The target is a bacterial DUF493 domain-containing protein, and the sequence used here may be just one domain of it. Its binding site combines a stretch of strand, two helical segments and a loop near the end of the chain.

Target sequence: MPDYRVKISETKEEDLEYHHYLVTAKDEKEAKKFAMRFIERFIDDDNDPDIIENGYTFYNKAVIVKIKSIKETTKEKFKEFLLKLHTINMT

The starting binder is a nanobody (VHH): EVQLVESGGGLVQPGGSLRLSCAASGRTSSIDIMAWYRQAPGKGRELVAGITDGGSTLYADSVKGRFTISRDNAKNTLYLQMNSLRPEDTAVYYCAALIPGRYGPIRSLSNSNLYWGQGTLVTVSS

In silico complex, binder last:
């Protein structure tokens, strides 16, 4: 079963963070569906969720969470990517 | 939930060798990536070498050919063999482990899934 690297952005006020996930799915459409369901777990009675293209806003648009890319990968390539990413983020 | 304990640091002359160890304990069944970082005085923390549970490795350019990372998955122990040591290798060396969060078909690897040891000092001086 294929694996996908899903890049999700989180914008909170002026801060932008990227998060990377490994998603196992039969195709890219299913990977996107799983990623959206993952974002939807953040929905709460009090956080004013609104759906947008490829994501959600929360707290009256104070927080914006979006899927930025979905790219086919392998488990080992994803781990190699994370090694390189941690070098960049930790310096 | 994971404890990392480094050992093997010390004082060594230029050209010498040291072998660092990092023992992982606690919830160790799913450590995907282990790595050595170092922090020299007045500098940021930098990756020295990393290794996946599948055996793929990455080295900083400054240590290629001199340092060798290895891992014993059965013992959950990480090693760094440091040869041909130079004064610029002087730093506190940290063991790190990445343990993914899981939600169904999703594996989440972020800084919140990153665990650190206490560090071990390596001093390379004549």
């Amino acid at each position: 079963m294929p694996d996908y690297r899903v890049k999700i952005s989180e914008t909170k006020e002026e801060d932008l963070e990227y998060h990377h996930y490994l998603v196992t799915a039969k195709d890219e459409k299913e990977a996107k569906k799983f990623a959206m369901r993952f974002i939807e777990r953040f929905i709460d009675d009090d956080n004013d969720p609104d759906i947008i293209e490829n994501g959600y806003t929360f707290y009256n648009k104070a927080v914006i969470v979006k899927i930025k890319s979905i790219k086919e990968t392998t488990k080992e390539k994803f781990k190699e990517f994370l090694l390189k990413l941690h070098t960049i983020n930790m310096t | 939930e994971v404890q990392l304990v480094e050992s093997g640091g010390g004082l060594v002359q230029p050209g010498g060798s040291l072998r660092l160890s990092c023992a992982a304990s606690g919830r160790t069944s799913s450590i995907d990536i282990m790595a050595w970082y170092r922090q020299a005085p007045g500098k940021g923390r930098e990756l020295v070498a990393g290794i996946t549970d599948g055996g793929s490795t990455l080295y900083a350019d400054s240590v290629k050919g001199r340092f060798t990372i290895s891992r014993d998955n059965a013992k959950n122990t990480l090693y760094l063999q440091m040869n041909s040591l130079r004064p610029e290798d002087t730093a506190v060396y940290y063991c790190a482990a990445l343990i993914p969060g899981r939600y169904g078909p999703i594996r989440s690897l972020s800084n919140s899934n990153l665990y650190w040891g206490q560090g071990t000092l390596v001093t390379v001086s004549s």

Numbering runs sequentially along each chain, without an antibody numbering scheme. At the start, the binder's CDR3 loop lies along target strand Y21 to T24 and reaches both helices. CDR1 and CDR2 meet the target helix spanning E76 to K84, while the framework touches target M90. All structures and binding effects described here are computed predictions, plausible but unmeasured. The parent sequence is the best design so far, on which each trial builds.

## Trial 1: CDR3 serines

What does S108->N/S110->G do, when binder S108 rests on target Y21 and S110 has no lasting contact?

Predicted binding stays about the same, and neither replacement is kept. N108 still meets Y21 and G110 stays free, suggesting that neither serine is essential. Elsewhere, binder D32 gains a salt bridge to target K79, while binder L114 leaves target M90.

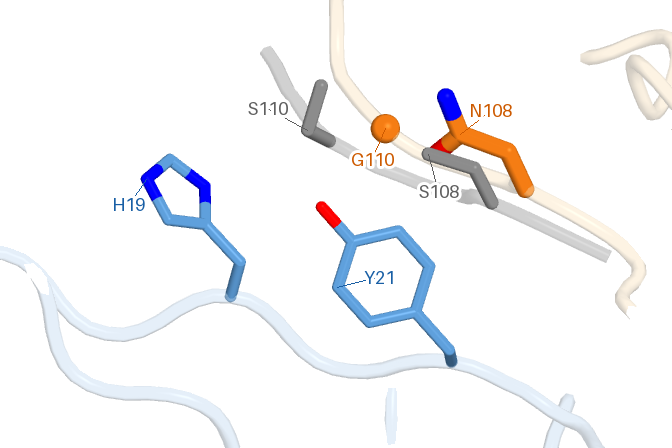
S108->N/S110->G, with old side chains in gray, new in orange, and target H19 and Y21 in blue. These views use one predicted model apiece and draw its polar contacts as dashes; the discussion ignores those that don't recur across predictions.

## Trial 2: CDR3 hydroxyls

Binder Y103 lies against target F38 and R41, while S110 has no steady partner. How does Y103->F/S110->A fare?

The modelled interaction is about as strong as before, so the parent sequence stays. F103 keeps both contacts, which suggests the tyrosine hydroxyl adds little.

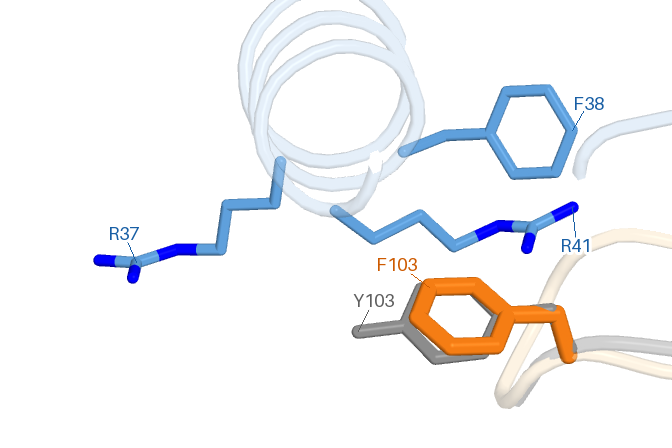
Y103->F beside target R37, F38 and R41.

## Trial 3: Valines in CDR1 and CDR2

Binder I33 touches target K79 and L83, and binder S56 hydrogen-bonds to target E76 and E80. What follows from I33->V/S56->V?

The pair is predicted to diminish binding and is dropped. No reliable pose emerges. Valine shortens the side chain at 33 and removes the hydrogen-bonding hydroxyl at 56, and either loss could matter.

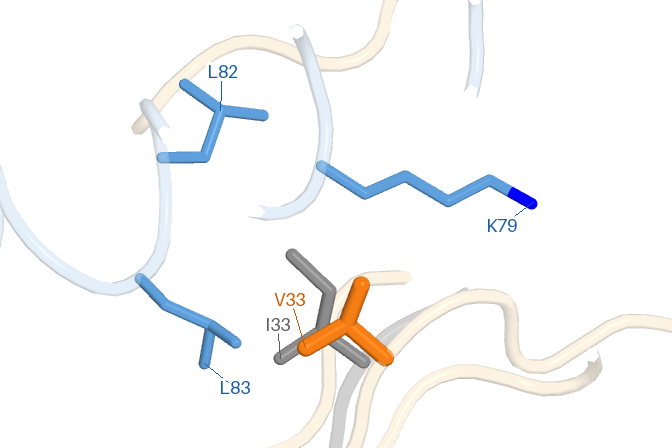
I33->V near target K79, L82 and L83.

## Trial 4: Positions 105 and 114

Binder P105 shares a backbone hydrogen bond with target T24 and leans on F34, while binder L114 touches target M90. What about P105->A/L114->T?

The calculation shows no clear preference, and the parent sequence stands. A105 preserves both interactions, probably because alanine is compact enough to fit where proline does. T114 loses M90, so that contact appears dispensable.

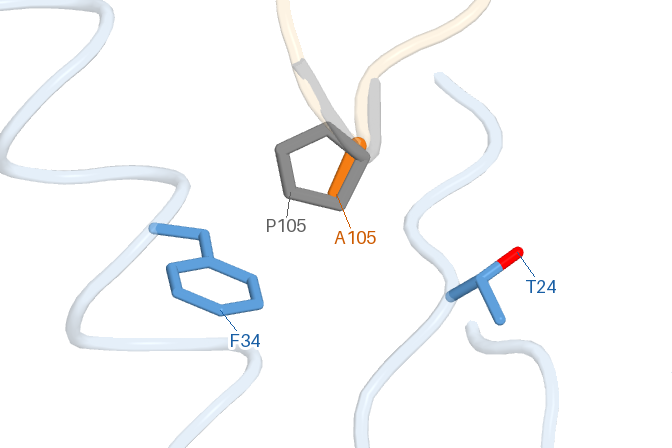
P105->A with target T24 and F34.

## Trial 5: Positions 58 and 105

How does L58->T/P105->G fare, given that binder L58 rests on target L83 and K84, and P105 on target T24 and F34?

This variant is predicted to bind more weakly and is set aside. Its placement on the target is uncertain. Threonine offers less hydrophobic surface and glycine may loosen CDR3, but their effects cannot be separated.

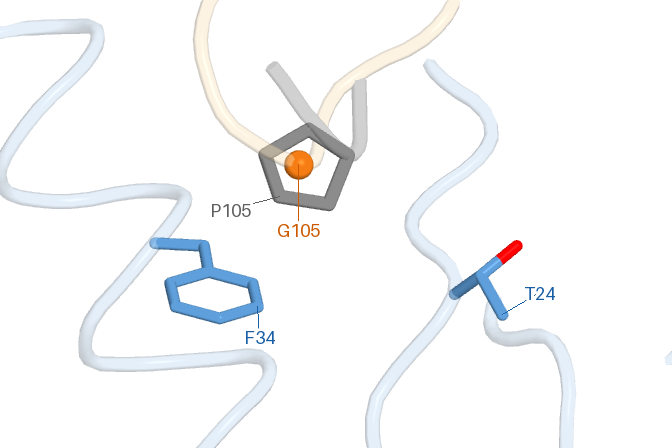
P105->G with target T24 and F34.

## Trial 6: Branched side chains

Binder L58 meets target L83 and K84, and binder I106 sits among target Y21, V23, F34 and F38. What does L58->I/I106->V bring?

The modelled interface improves, and both replacements enter the parent sequence. I58 and V106 touch the same residues as their predecessors, so the contacts do not explain the gain. A better fit at either position is possible.

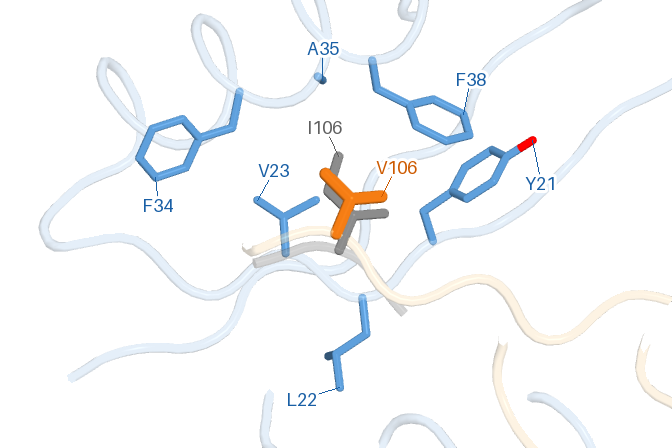
I106->V among target Y21, V23, F34 and F38.

## Trial 7: An amide at 105

What happens when P105->N puts a polar side chain where the binder meets target T24 and F34?

The modelled interaction gets weaker, so proline stays. N105 keeps both contacts and even adds a hydrogen bond to the T24 backbone. That bond may not repay the cost of taking an amide out of water and giving up proline's rigidity.

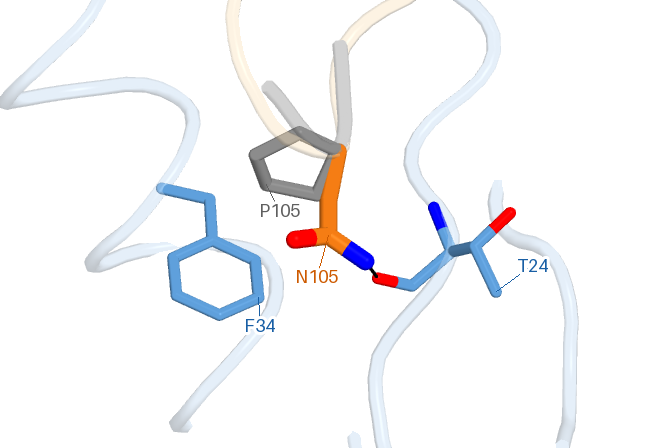
P105->N beside target T24 and F34.

## Trial 8: Positions 55 and 109

Binder G55 only grazes target E76, whereas binder L109 nestles against target F78 and L82. What is the effect of G55->Y/L109->N?

The pair is strongly disfavored by the calculation and is discarded. No dependable pose is found. Asparagine probably suits that hydrophobic patch poorly, though tyrosine in place of glycine could also strain CDR2.

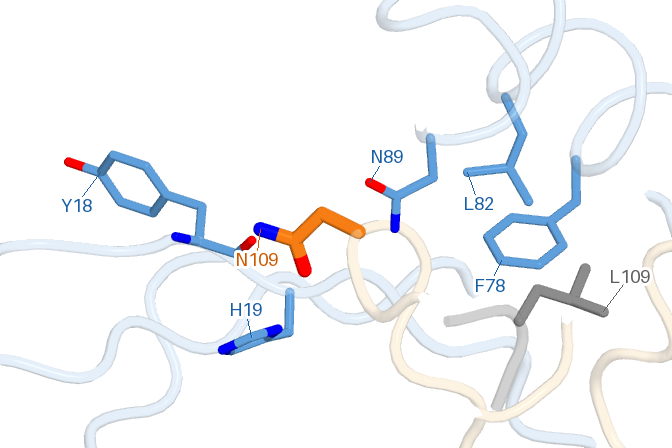
L109->N near target F78 and L82, with the variant laid onto the earlier design's pose.

## Trial 9: Leucine at 105

How does P105->L fare, offering a larger hydrophobic side chain where the binder's proline touches target T24 and F34?

It is predicted to diminish binding sharply and is not retained. The binder cannot be placed with confidence. Since alanine appears tolerated, leucine may simply be too bulky here.

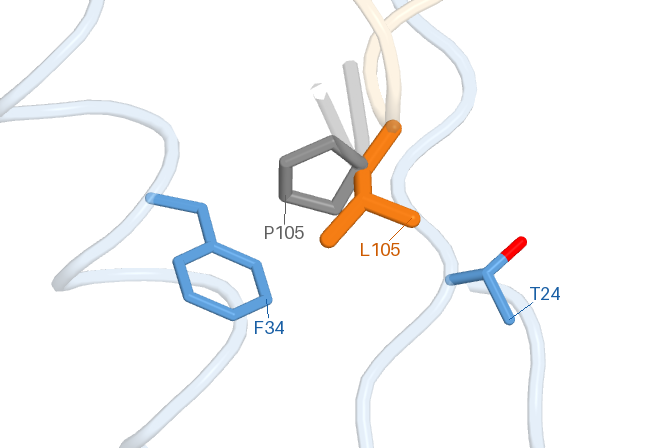
P105->L with target T24 and F34.

## Trial 10: Leucine at 100

Binder P100, also in CDR3, makes no consistent contact with the target. What does P100->L do?

The replacement is predicted to boost binding greatly and joins the parent sequence. L100 reaches target K79 and L82, probably burying hydrophobic surface that proline leaves unused, including the lysine's carbon chain. Binder S56 trades its hydrogen bond to target E80 for a backbone hydrogen bond with E76, and binder V106 loses target F34.

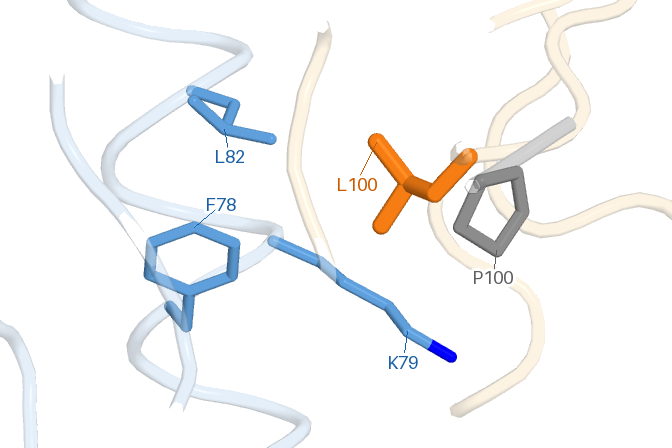
P100->L near target F78, K79 and L82.

## Trial 11: Position 105 alongside L100

With L100 in place, binder P105 still engages target T24 and F34. What does P105->L do in this setting?

The modelled interface deteriorates severely, and proline is kept. The pose shifts, leaving L105 just brushing target Y21, without the T24 bond or the F34 contact. Binder V106 also loses target V23, consistent with leucine displacing the loop along the strand.

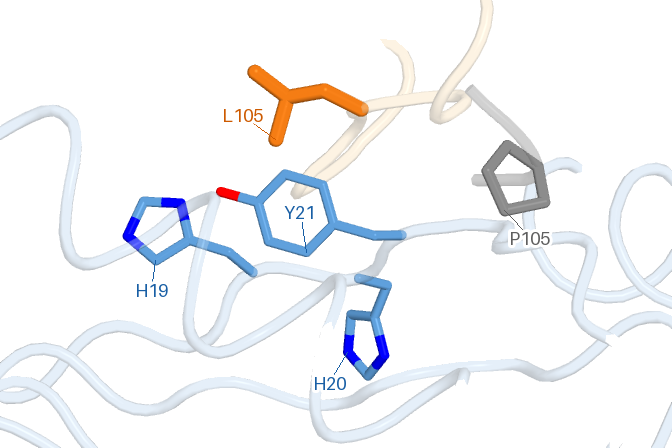
P105->L near target H19, H20 and Y21, with the old binder laid onto the new pose.

## Trial 12: Positions 98 and 108

Binder L98 has no regular partner, and S108 touches target Y21. What comes of enlarging both through L98->Y/S108->M?

Predicted binding hardly changes, and the parent sequence remains. Y98 lies against target H86 and hydrogen-bonds to it, while M108 reaches target Y21 and F38. Binder L100 loses target L82, however, which may offset these additions.

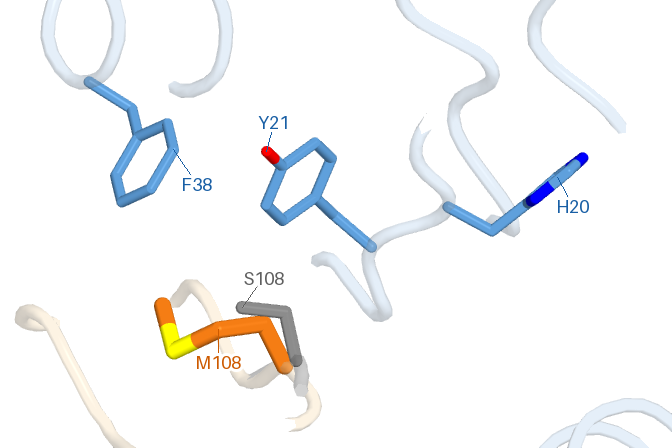
S108->M beside target H20, Y21 and F38.

## Trial 13: Glutamine in CDR1

Binder I33 rests against target K79 and L83. How does the interface respond to I33->Q?

The variant is predicted to bind more weakly, so isoleucine stays. Q33 still touches L83 but exchanges packing against K79 for a hydrogen bond to its backbone. Hydrophobic coverage of this helix seems worth more than the polar bond.

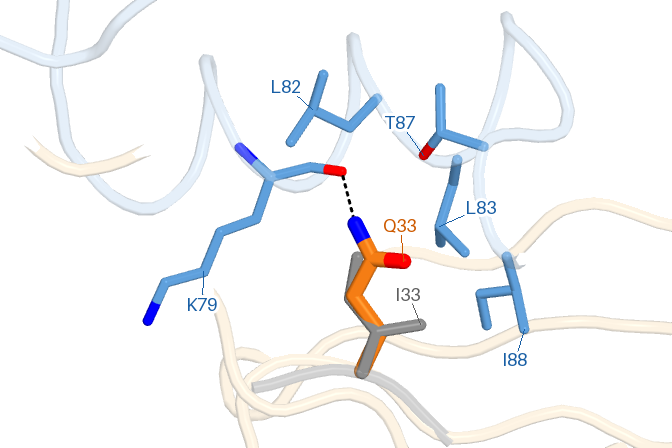
I33->Q near target K79, L82 and L83.

## Trial 14: Positions 105 and 106

Binder P105 contacts target T24 and F34, and its neighbour V106 contacts target Y21, V23 and F38. What does P105->G/V106->I yield?

The modelled interaction gets much weaker, and the pair is dropped. I106 keeps valine's partners, but G105 only skims target L22 to T24 and lacks the backbone bond. This points toward glycine's flexibility, although the return to isoleucine may contribute.

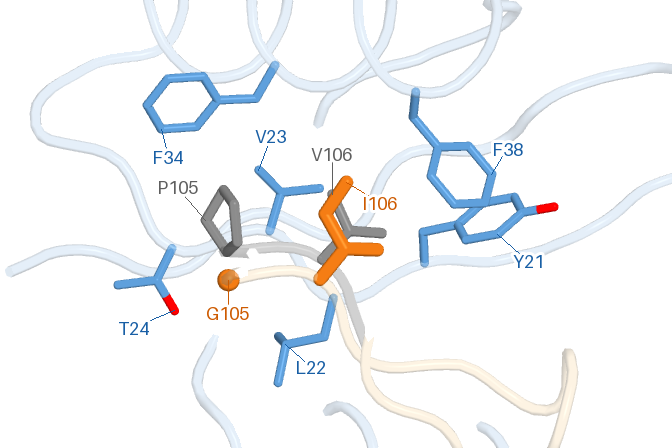
P105->G/V106->I with target Y21 to T24, F34 and F38.

## Trial 15: Positions 105 and 107

Binder R107 lies on target L22, bonded backbone to backbone, with its positive charge near target K79. What happens with P105->G/R107->Y, which also removes the proline facing target T24 and F34?

The calculation strongly disfavors the combination, and it is not adopted. Y107 keeps the L22 interactions and touches K79 without charge repulsion, but G105 scarcely reaches the strand and binder V106 loses target V23. A looser loop is a plausible cause, though tyrosine may share responsibility.

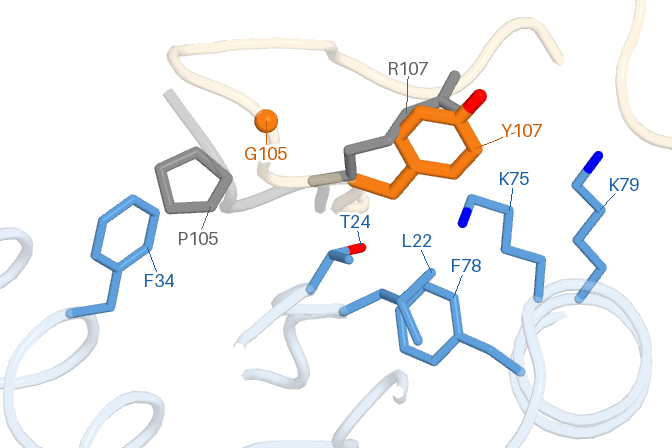
P105->G/R107->Y with target L22, T24, F34 and K79.

## Trial 16: Glycine at 106

What does V106->G do to a binder whose valine sits between target Y21, V23 and F38?

The design is predicted to bind far more weakly, so valine remains. G106 has no stable contact and the pose moves, separating binder Y103 from target R41. The valine side chain probably anchors CDR3 in this hydrophobic patch.

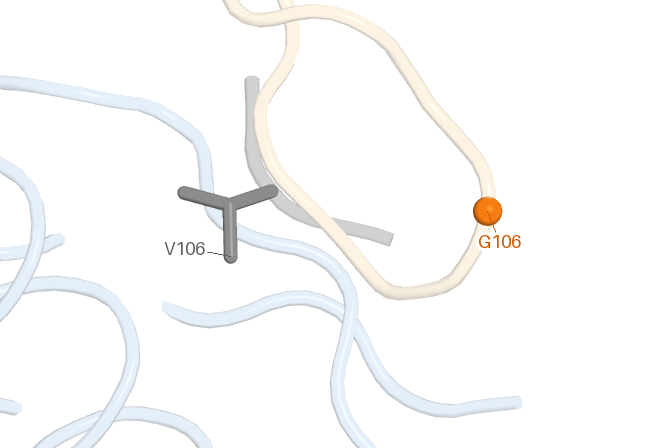
V106->G, with the old binder laid onto the new pose and no target residue close enough to draw.

## Trial 17: Positions 33 and 107

Binder I33 meets target K79 and L83, while R107 pairs with target L22 close to K79. How does I33->V/R107->Y turn out?

The modelled interface deteriorates markedly, and neither replacement is kept. V33 retains its partners, and Y107 holds L22 while touching target K75. Elsewhere, binder S56 swaps its bonds to target E76 for one to E80, and binder Y37 leaves target M90. These indirect changes may explain the decline, which could stem from either replacement.

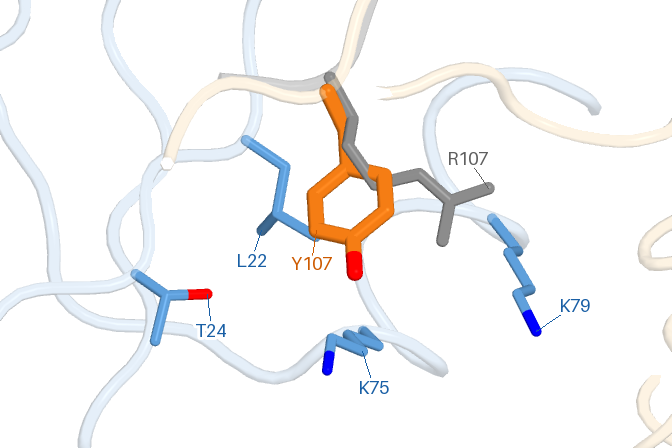
R107->Y among target L22, T24, K75 and K79.

## Trial 18: A charge in CDR2

Binder D53 forms a salt bridge with target K79 but lies near the target's similarly charged E76. What follows from D53->S?

The modelled interaction is essentially unchanged in strength, and aspartate stays. S53 hydrogen-bonds to K79, so this bond and the relief from repulsion may balance the lost salt bridge.

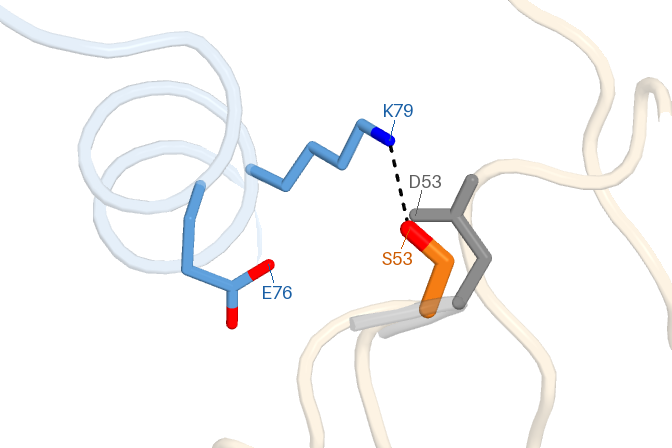
D53->S beside target E76 and K79.

## Trial 19: Valine at 103

What happens when Y103->V removes the binder's aromatic ring from beside target F38 and R41?

Predicted binding holds about level, leaving the parent sequence as it is. V103 touches both residues, suggesting that a modest hydrophobic side chain is enough.

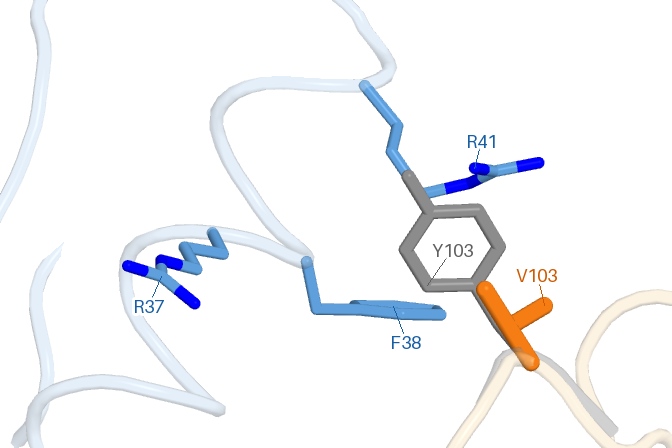
Y103->V with target R37, F38 and R41.

## Which design comes out best?

The best design carries L58->I/P100->L/I106->V and is predicted to bind far more tightly than the start, with a confidently modelled interface.

Its sequence: EVQLVESGGGLVQPGGSLRLSCAASGRTSSIDIMAWYRQAPGKGRELVAGITDGGSTIYADSVKGRFTISRDNAKNTLYLQMNSLRPEDTAVYYCAALILGRYGPVRSLSNSNLYWGQGTLVTVSS

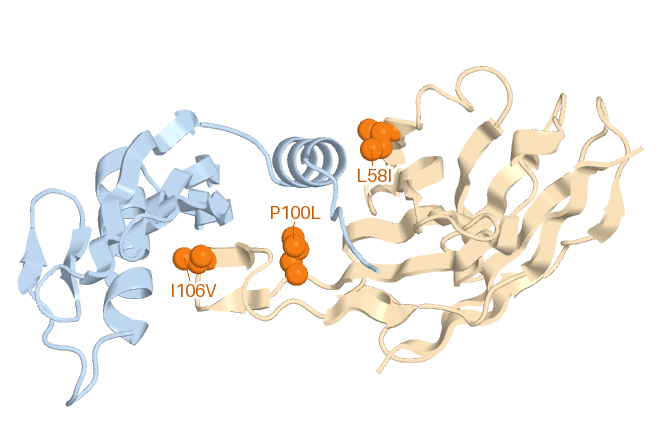
The whole final complex, with the target pale blue, the binder pale orange and the side chains from L58->I/P100->L/I106->V as orange spheres.

## What does this target want from a binder?

The predictions favor a CDR3 that follows the target strand, with binder positions 105 and 107 bonded through the backbone to target T24 and L22. Position 105 suits compact proline, with alanine apparently tolerated. Position 106 calls for a branched hydrophobic side chain against target Y21, V23 and F38.

Along the target helix bearing K79, L82 and L83, the calculations favor hydrophobic coverage from binder I33, I58, L109 and especially L100, the clearest single gain. Binder T52 and S56 supply hydrogen bonds to target E76, and binder D32 and D53 pair with target K79, although serine serves about as well at 53. Binder positions 103, 108, 110 and 114 appear more permissive.

The predictions argue against leucine or asparagine at binder position 105, glycine at 106 and glutamine at 33. Binder V33, Y55, V56, T58, G105, Y107 and N109 also warrant caution, though each appears only in paired replacements. An extra hydrogen bond is not favored when it costs hydrophobic packing or loop rigidity.